The target is the bacterial bacillithiol system redox-active protein YtxJ.

Target sequence: MGLFSRNKSKPEAKPIKVWNELSSIEQLNELVVAAQDKPVVIFKHSTRCGISSMAWNSFRNNWTSEDTLADVYVLDLLNHRDVSNEITEVTGVYHQSPQAIVLKGAEVIYEATHSGIDARQIESILRKR

Starting minibinder sequence: QSEAEAEAEEIMREFEEAYKRGRGPRSTFRILVLMVQLLAKITGDRKAAAKAFRKLLKEFRKMDSEEQKKFLKKMLKELKKIAKKKHQ

Modelled complex:
Amino acid sequence: MGLFSRNKSKPEAKPIKVWNELSSIEQLNELVVAAQDKPVVIFKHSTRCGISSMAWNSFRNNWTSEDTLADVYVLDLLNHRDVSNEITEVTGVYHQSPQAIVLKGAEVIYEATHSGIDARQIESILRKR
Amino acid sequence: QSEAEAEAEEIMREFEEAYKRGRGPRSTFRILVLMVQLLAKITGDRKAAAKAFRKLLKEFRKMDSEEQKKFLKKMLKELKKIAKKKHQ
């Protein structure tokens, strides 16, 4: 079935892509500054690990909010160890894999690892704060 | 008196309170993060503030606890001065 010229099927449909790649220390420093204006979710993902892939897929499947609630970043731990080390320095959160960290303002408002990562809980916290 | 000056004063109070409680890594870096976020707000330049943040972090890591305290105190005084000038 081809697309219509306007593609007006659902103006309120959820975005298909809800994440950005985090791949440099410069980018990390920019999002630390930006967290003052809008919350940031950092998902640390070991891309060749089955447990990490399951957690990342579960996170994505359960994240239902529009882009306005937070900016979501995924970090490939295998290729960006320098960025992972810098996250520990900036946040003081001990490194785990997989791990989700949520920044709002200058504060870490959520951290969880492995099966404790819960996208719905993160969304709930962000809507209340 | 401006909102930026008031924010700088609040960061000063949080710095002094954190120091009285003793320092954990998160308290120390939190103050530095707050300072850089306020700098970005005052200047309107997030990229310049992010570059400043990375440079400050590199210097901060080389310092012992007493040097870090002196450094943060100097930076907060300068931040307040910048906030005052922008208000004028």

Every effect described here comes from rating the interface of a predicted structure, so structures and outcomes alike are computed, not measured.

Is F29M likely to be harmful to binding? No, it is predicted to be highly beneficial. Phe29, on the binder's second helix, only grazes the target's Glu89 and Val90, whereas methionine settles against Val90. A flexible, unbranched side chain probably fits this spot better than a rigid ring. The binder's Arg61 stops resting against the target's Glu89, but this variant still becomes the parent sequence.

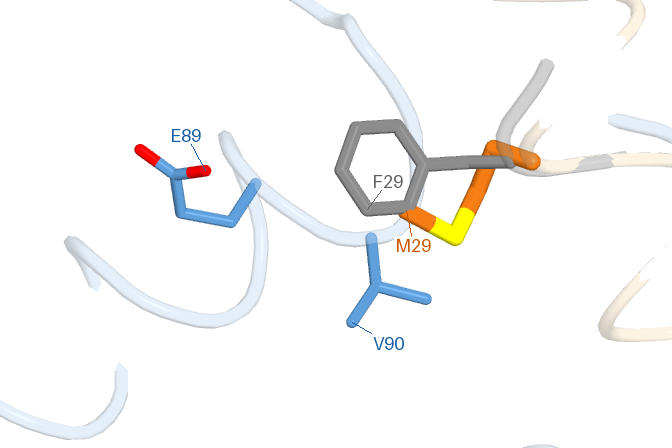
F29M beside the target's Glu89 and Val90, with the old side chain gray, the new one orange and target residues blue. Each close-up shows one of several predicted models, with close polar atoms joined by dashes; the description keeps to bonds found in a majority of the models.

Is R30A/V36A/A49G harmful or helpful to the modelled complex? Very harmful: the binder can no longer be placed reliably. In the parent sequence, Arg30 lies lightly against the target's Ala106 and Glu107, while Val36 brushes the target's Val33 and Ala49 sits snugly on it. Trimming them all may leave gaps, and glycine may loosen the third helix, but no single mutation can be blamed.

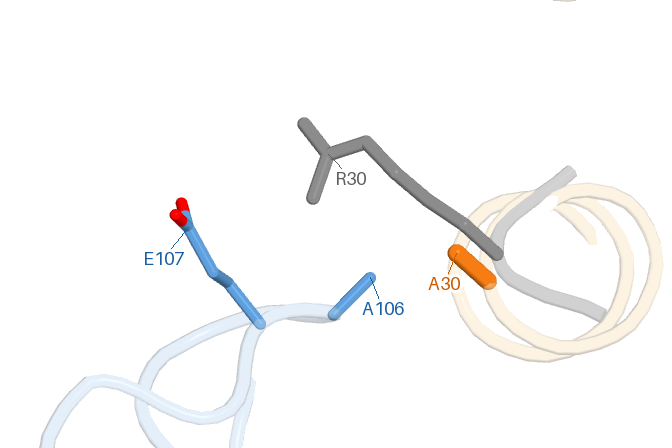
R30A near the target's Ala106 and Glu107, with the variant laid onto the parent's pose.

Does A49V make this a better binder in the prediction? No, a worse one. The larger valine makes less contact with the target's Val33 than alanine does, and the binder's Phe53 leaves the target's Val90. The binder's Gln37 gains contacts with the target's loop at Gly105 and Ala106, evidently without compensating. A branched side chain may be too bulky where these helices meet, so Ala49 stays.

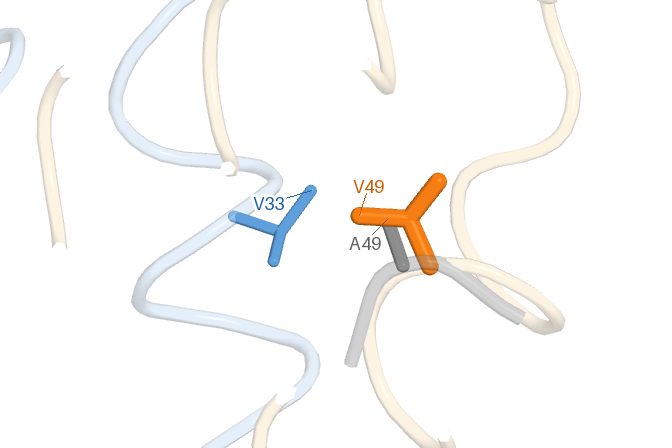
A49V next to the target's Val33.

Should we expect A40F/A50N/F53Q to hurt or help binding? To hurt it badly, with no dependable arrangement of the complex emerging. The parent's Phe53 covers the target's Asn29, Val32 and Val90, Ala50 lies against its Asn29 and Glu30, and Ala40 just reaches its Val33. Exchanging a hydrophobic ring for an amide while enlarging both alanines could spoil this close fit in several ways.

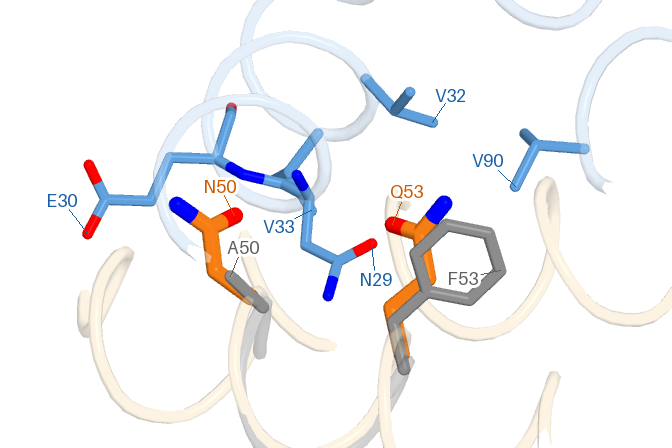
F53Q and A50N, laid onto the parent's pose, among the target's Asn29, Glu30, Val32, Val33 and Val90.

Is E7D/R46Q/R61Y likely to damage binding? Yes, severely by this prediction, which leaves the binder's position uncertain. Glu7, on the binder's first helix, has no lasting contact with the target. On its third helix, however, Arg46 forms a salt bridge with the target's Asp37, and Arg61 with Glu86. Neither replacement is charged, which may matter against these acidic residues, although the mutations cannot be judged separately.

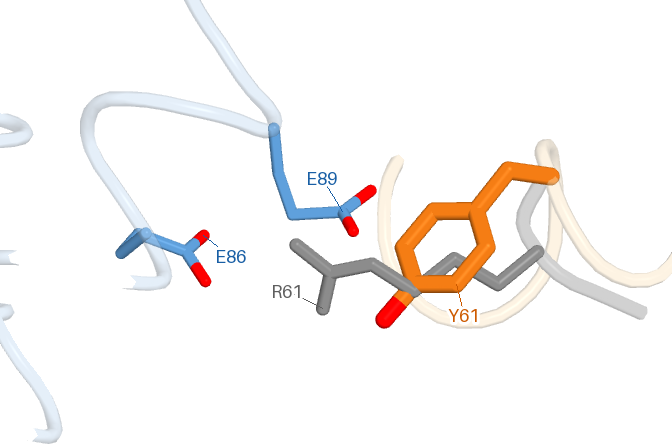
R61Y by the target's Glu86 and Glu89, with the variant laid onto the parent's pose.

Is R26Y/Q37H/A40N predicted to be harmful or helpful to the complex? Harmful. On the binder's second helix, Tyr26 reaches the target's Thr91 and Gly92, where arginine had no steady partner, and Asn40 hydrogen bonds to the target's Gln36. His37 keeps glutamine's hydrogen bond to the backbone of the target's Val32 and gains contacts nearby, but loses the bond to the Gly105 backbone. That loss may contribute; added contacts alone do not guarantee improvement.

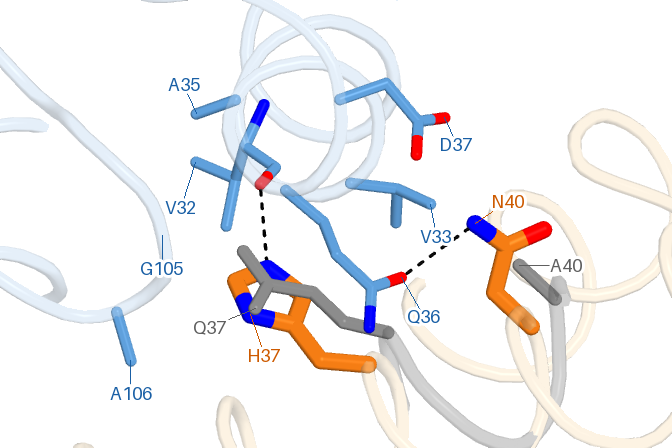
Q37H and A40N near the target's Val32, Val33, Gln36, Gly105 and Ala106.

Does L34F/R46F/F53Y give a better predicted binder? No, a far worse one, for which no trustworthy complex is found. In the parent sequence, Leu34 touches the target's Ala106, Arg46 spans its Val33, Ala34 and Asp37, and Phe53 rests on its Asn29, Val32 and Val90. The new rings may crowd the interface, or tyrosine's hydroxyl may be unwelcome beside the valines; this variant cannot tell us which.

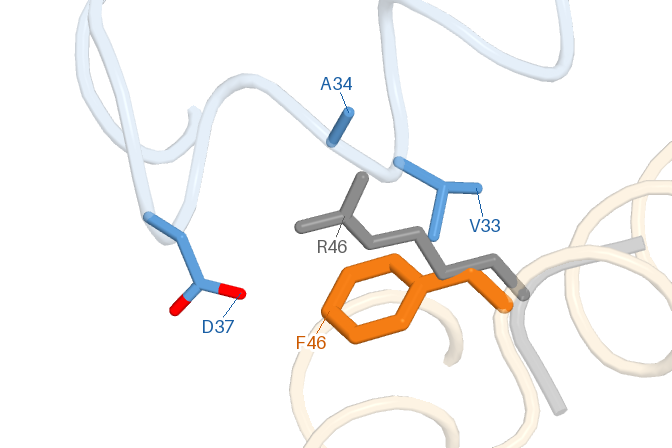
R46F beside the target's Val33, Ala34 and Asp37.

Does R46L hurt or help predicted binding? It helps. The binder gives up its salt bridge to the target's Asp37, but leucine keeps the contacts with the target's Val33 and Ala34 and adds one with Glu30. This stretch of target helix apparently suits a compact hydrophobic side chain, and the charge at binder position 46 is dispensable. Leu46 joins the parent sequence.

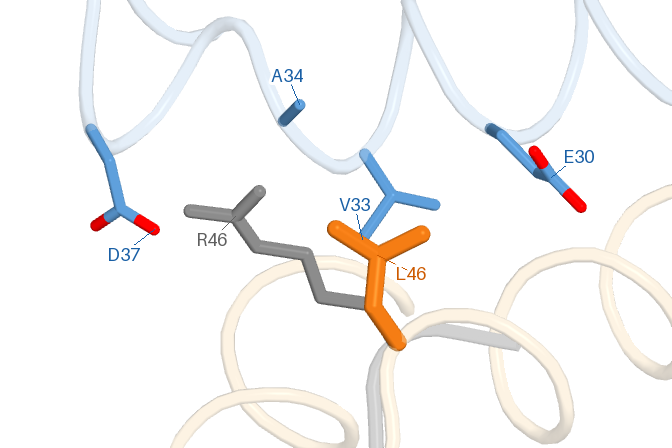
R46L with the target's Glu30, Val33, Ala34 and Asp37.

Is R26Q/V33I/R54Q likely to be bad for binding? No, it is predicted to be beneficial, and all three mutations are carried forward. The binder's Ile33 meets the target's Val32 and Ala106 as valine did, perhaps filling the space more fully. Position 26 still has no steady partner. Gln54 gives up arginine's contact with the target's Ile25 and only skims Glu26 and Asn29, while the binder's Arg30 loses a salt bridge to Glu107. These contacts do not clearly explain the gain.

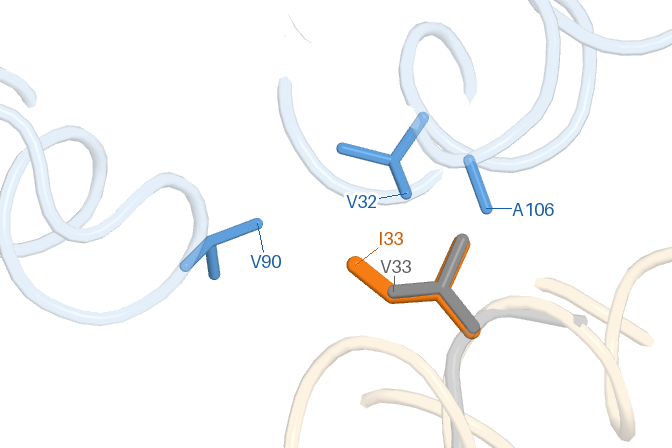
V33I among the target's Val32, Val90 and Ala106.

Is A50T harmful or helpful to the computed complex? Neither; it is roughly neutral. Threonine keeps alanine's contact with the target's Glu30 and adds Asn29, and the binder's Val36 and Phe53 now lean on the target's Val33. The slightly larger side chain is accommodated in this setting without a clear benefit, and the parent sequence keeps Ala50.

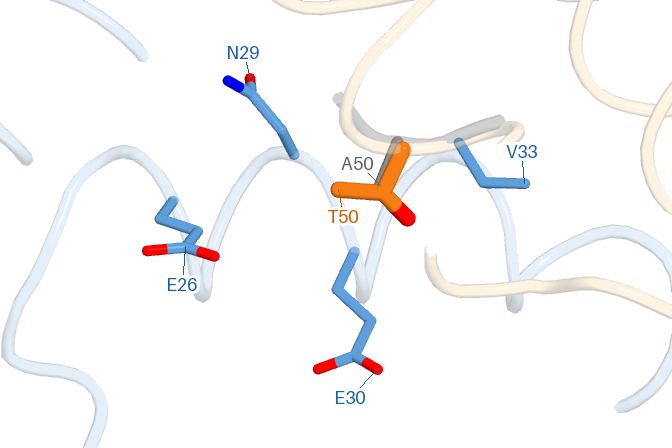
A50T near the target's Glu26, Asn29, Glu30 and Val33.

Does F53T make this a better binder, as modelled? No, a far worse one, with no convincing placement on the target. The parent's Phe53 lies against the target's Asn29 and Val32, and threonine is much shorter and more polar. Because this mutation comes alone, it shows how heavily the design relies on that position. The ring probably acts as a hydrophobic anchor, consistent with the poor results of the glutamine and tyrosine variants.

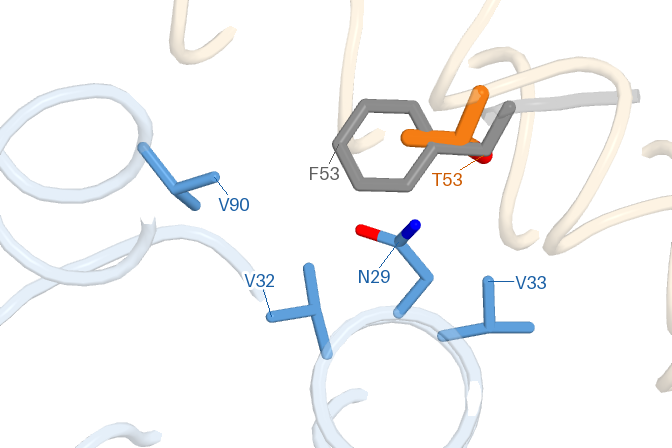
F53T facing the target's Asn29, Val32, Val33 and Val90.

Is Q54D/L57K/K85A expected to hurt or help binding? To help, and it becomes the parent sequence. Gln54 and Leu57, on the binder's third helix, make only glancing contacts. Their replacements both hydrogen bond to the target's Asn29, and Lys57 forms a salt bridge with Glu86. The binder's Arg61 also pairs with the target's Glu89, and Ala49 closes onto its Val33. This polar network plausibly outweighs having Asp54 near the like-charged Glu86. Binder position 85 has no steady target contact before or after.

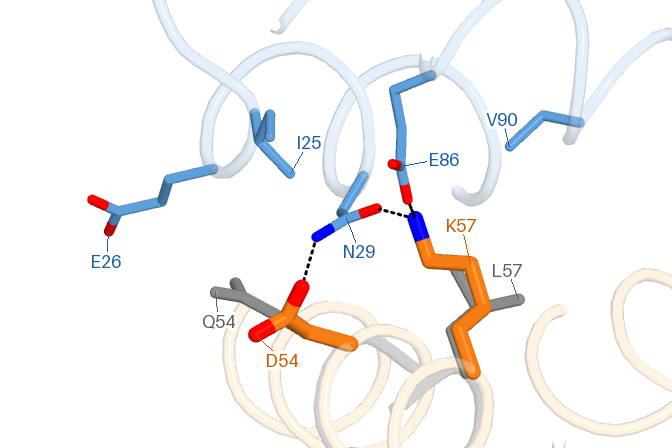
L57K and Q54D near the target's Ile25, Glu26, Asn29, Glu86 and Val90.

Is A50T likely to be harmful to binding in this new parent sequence? Yes, the prediction is that it is. Alanine already touches both Asn29 and Glu30 of the target, so threonine adds no partner. The binder's Phe53 gains contact with the target's Val33 while Ala49 loses it, and Asp54 no longer sits close to the target's Glu86. Threonine may nudge the third helix, a shift tolerated earlier but costly with the new neighbors.

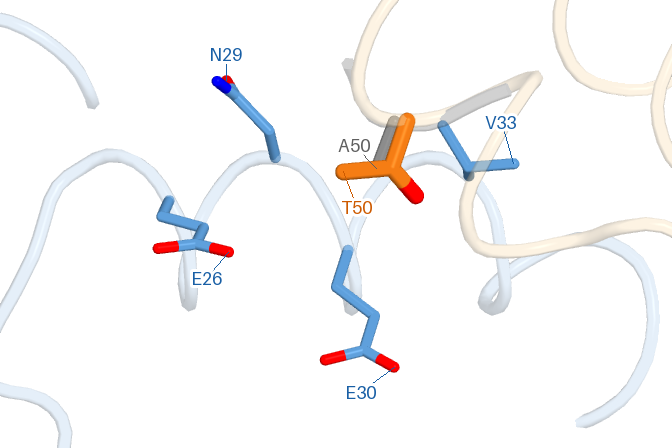
A50T in the updated parent sequence, beside the target's Glu26, Asn29, Glu30 and Val33.

Is S27E harmful or helpful to the predicted complex? Neither; it comes out about the same. Position 27 of the binder makes no steady target contact as serine or glutamate, which is probably why the added charge matters little. The binder's Arg30 loses its hydrogen bond to the backbone of the target's Ala106, at no evident cost. Ser27 is retained.

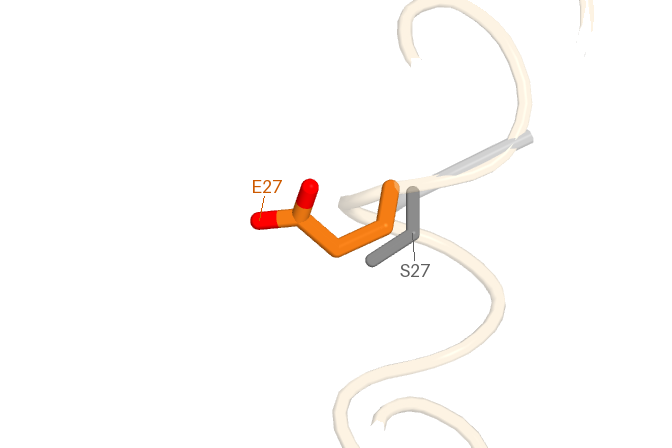
S27E, with no target residue close enough to be drawn.

Does I11L/A49G/A50T make a better binder by prediction? No, a worse one. Binder position 11 stays out of contact, but Gly49 lacks the methyl group that rested on the target's Val33 and now hardly reaches it. Thr50 keeps alanine's partners, Phe53 again meets the target's Val33, and Arg30 loses its bond to the target's Ala106. Since A50T alone is already unfavorable here, we cannot assign the decline to glycine.

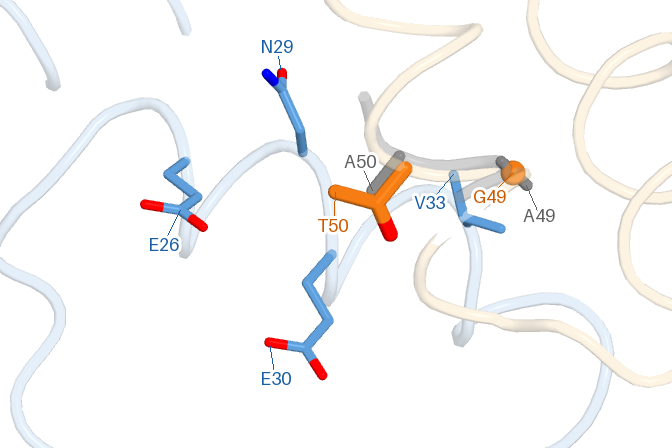
A50T and A49G opposite the target's Glu26, Asn29, Glu30 and Val33.

Does K57Y hurt or help binding in the model? It hurts greatly. Tyrosine lies against the target's Glu86 but replaces neither lysine's salt bridge to it nor the hydrogen bond to Asn29. The binder's Arg61 also loses its pairing with the target's Glu89, and Ala49 its contact with Val33. Lysine's positive charge seems important here, perhaps partly because it offsets the binder's nearby Asp54.

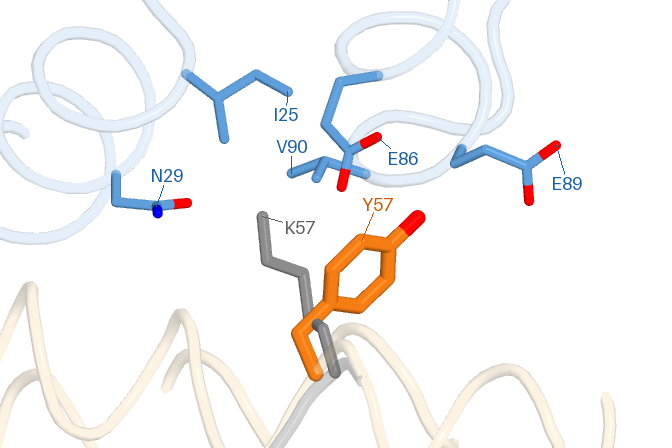
K57Y among the target's Ile25, Asn29, Glu86, Glu89 and Val90.

Is I11L/D54A/M63L likely to be detrimental to binding? Yes, it is predicted to be. Binder positions 11 and 63 have no steady target contacts with either residue. Ala54 removes the like-charge encounter with the target's Glu86, but also the hydrogen bond to Asn29. The binder's Gln26 gains a bond to the target's Val90 backbone, while Arg30 loses its bond to Ala106. Aspartate's hydrogen bond may be worth the repulsion, though the other mutations could also contribute.

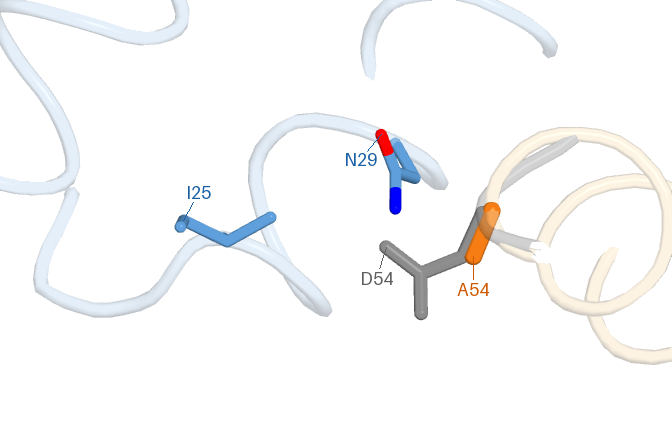
D54A near the target's Ile25 and Asn29.

The best design overall is therefore the parent sequence established by Q54D/L57K/K85A. Relative to the start it carries R26Q/F29M/V33I/R46L/R54D/L57K/K85A, and it is predicted to bind far better, with a confidently modelled interface.

Final sequence: QSEAEAEAEEIMREFEEAYKRGRGPQSTMRILILMVQLLAKITGDLKAAAKAFDKLKKEFRKMDSEEQKKFLKKMLKELKKIAKAKHQ

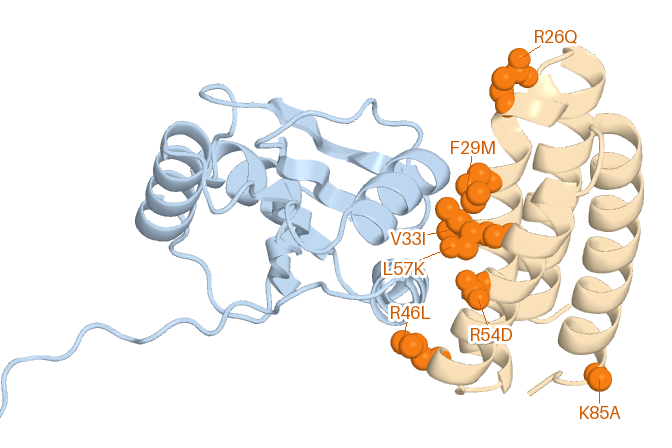
The whole final complex, with the target pale blue, the binder pale orange and side chains that differ from the start as orange spheres.

What, then, does this target want from a binder? The predictions favor closely fitted hydrophobic side chains over its Val32, Val33, Val90 and Ala106. Phe53 appears to be the binder's anchor, supported by flexible Met29 against the target's Val90, aliphatic Ile33 and Leu34 at its Ala106, and Leu46 against its Val33 and Ala34. Binder positions 49 and 50, facing the target's helix, do best as alanine.

Around this core, the predictions favor polar groups with specific partners. The binder's Gln37 bonds to the target backbone at Val32 and Gly105, Asp54 and Lys57 bond to the target's Asn29, and positive charges at 57 and 61 meet the target's Glu86 and Glu89. Arg30's bond to the target's Ala106 seems less essential. The changes to avoid, by these predictions, are a small polar residue at binder position 53, branched side chains at 49 or 50, and an uncharged ring in place of Lys57.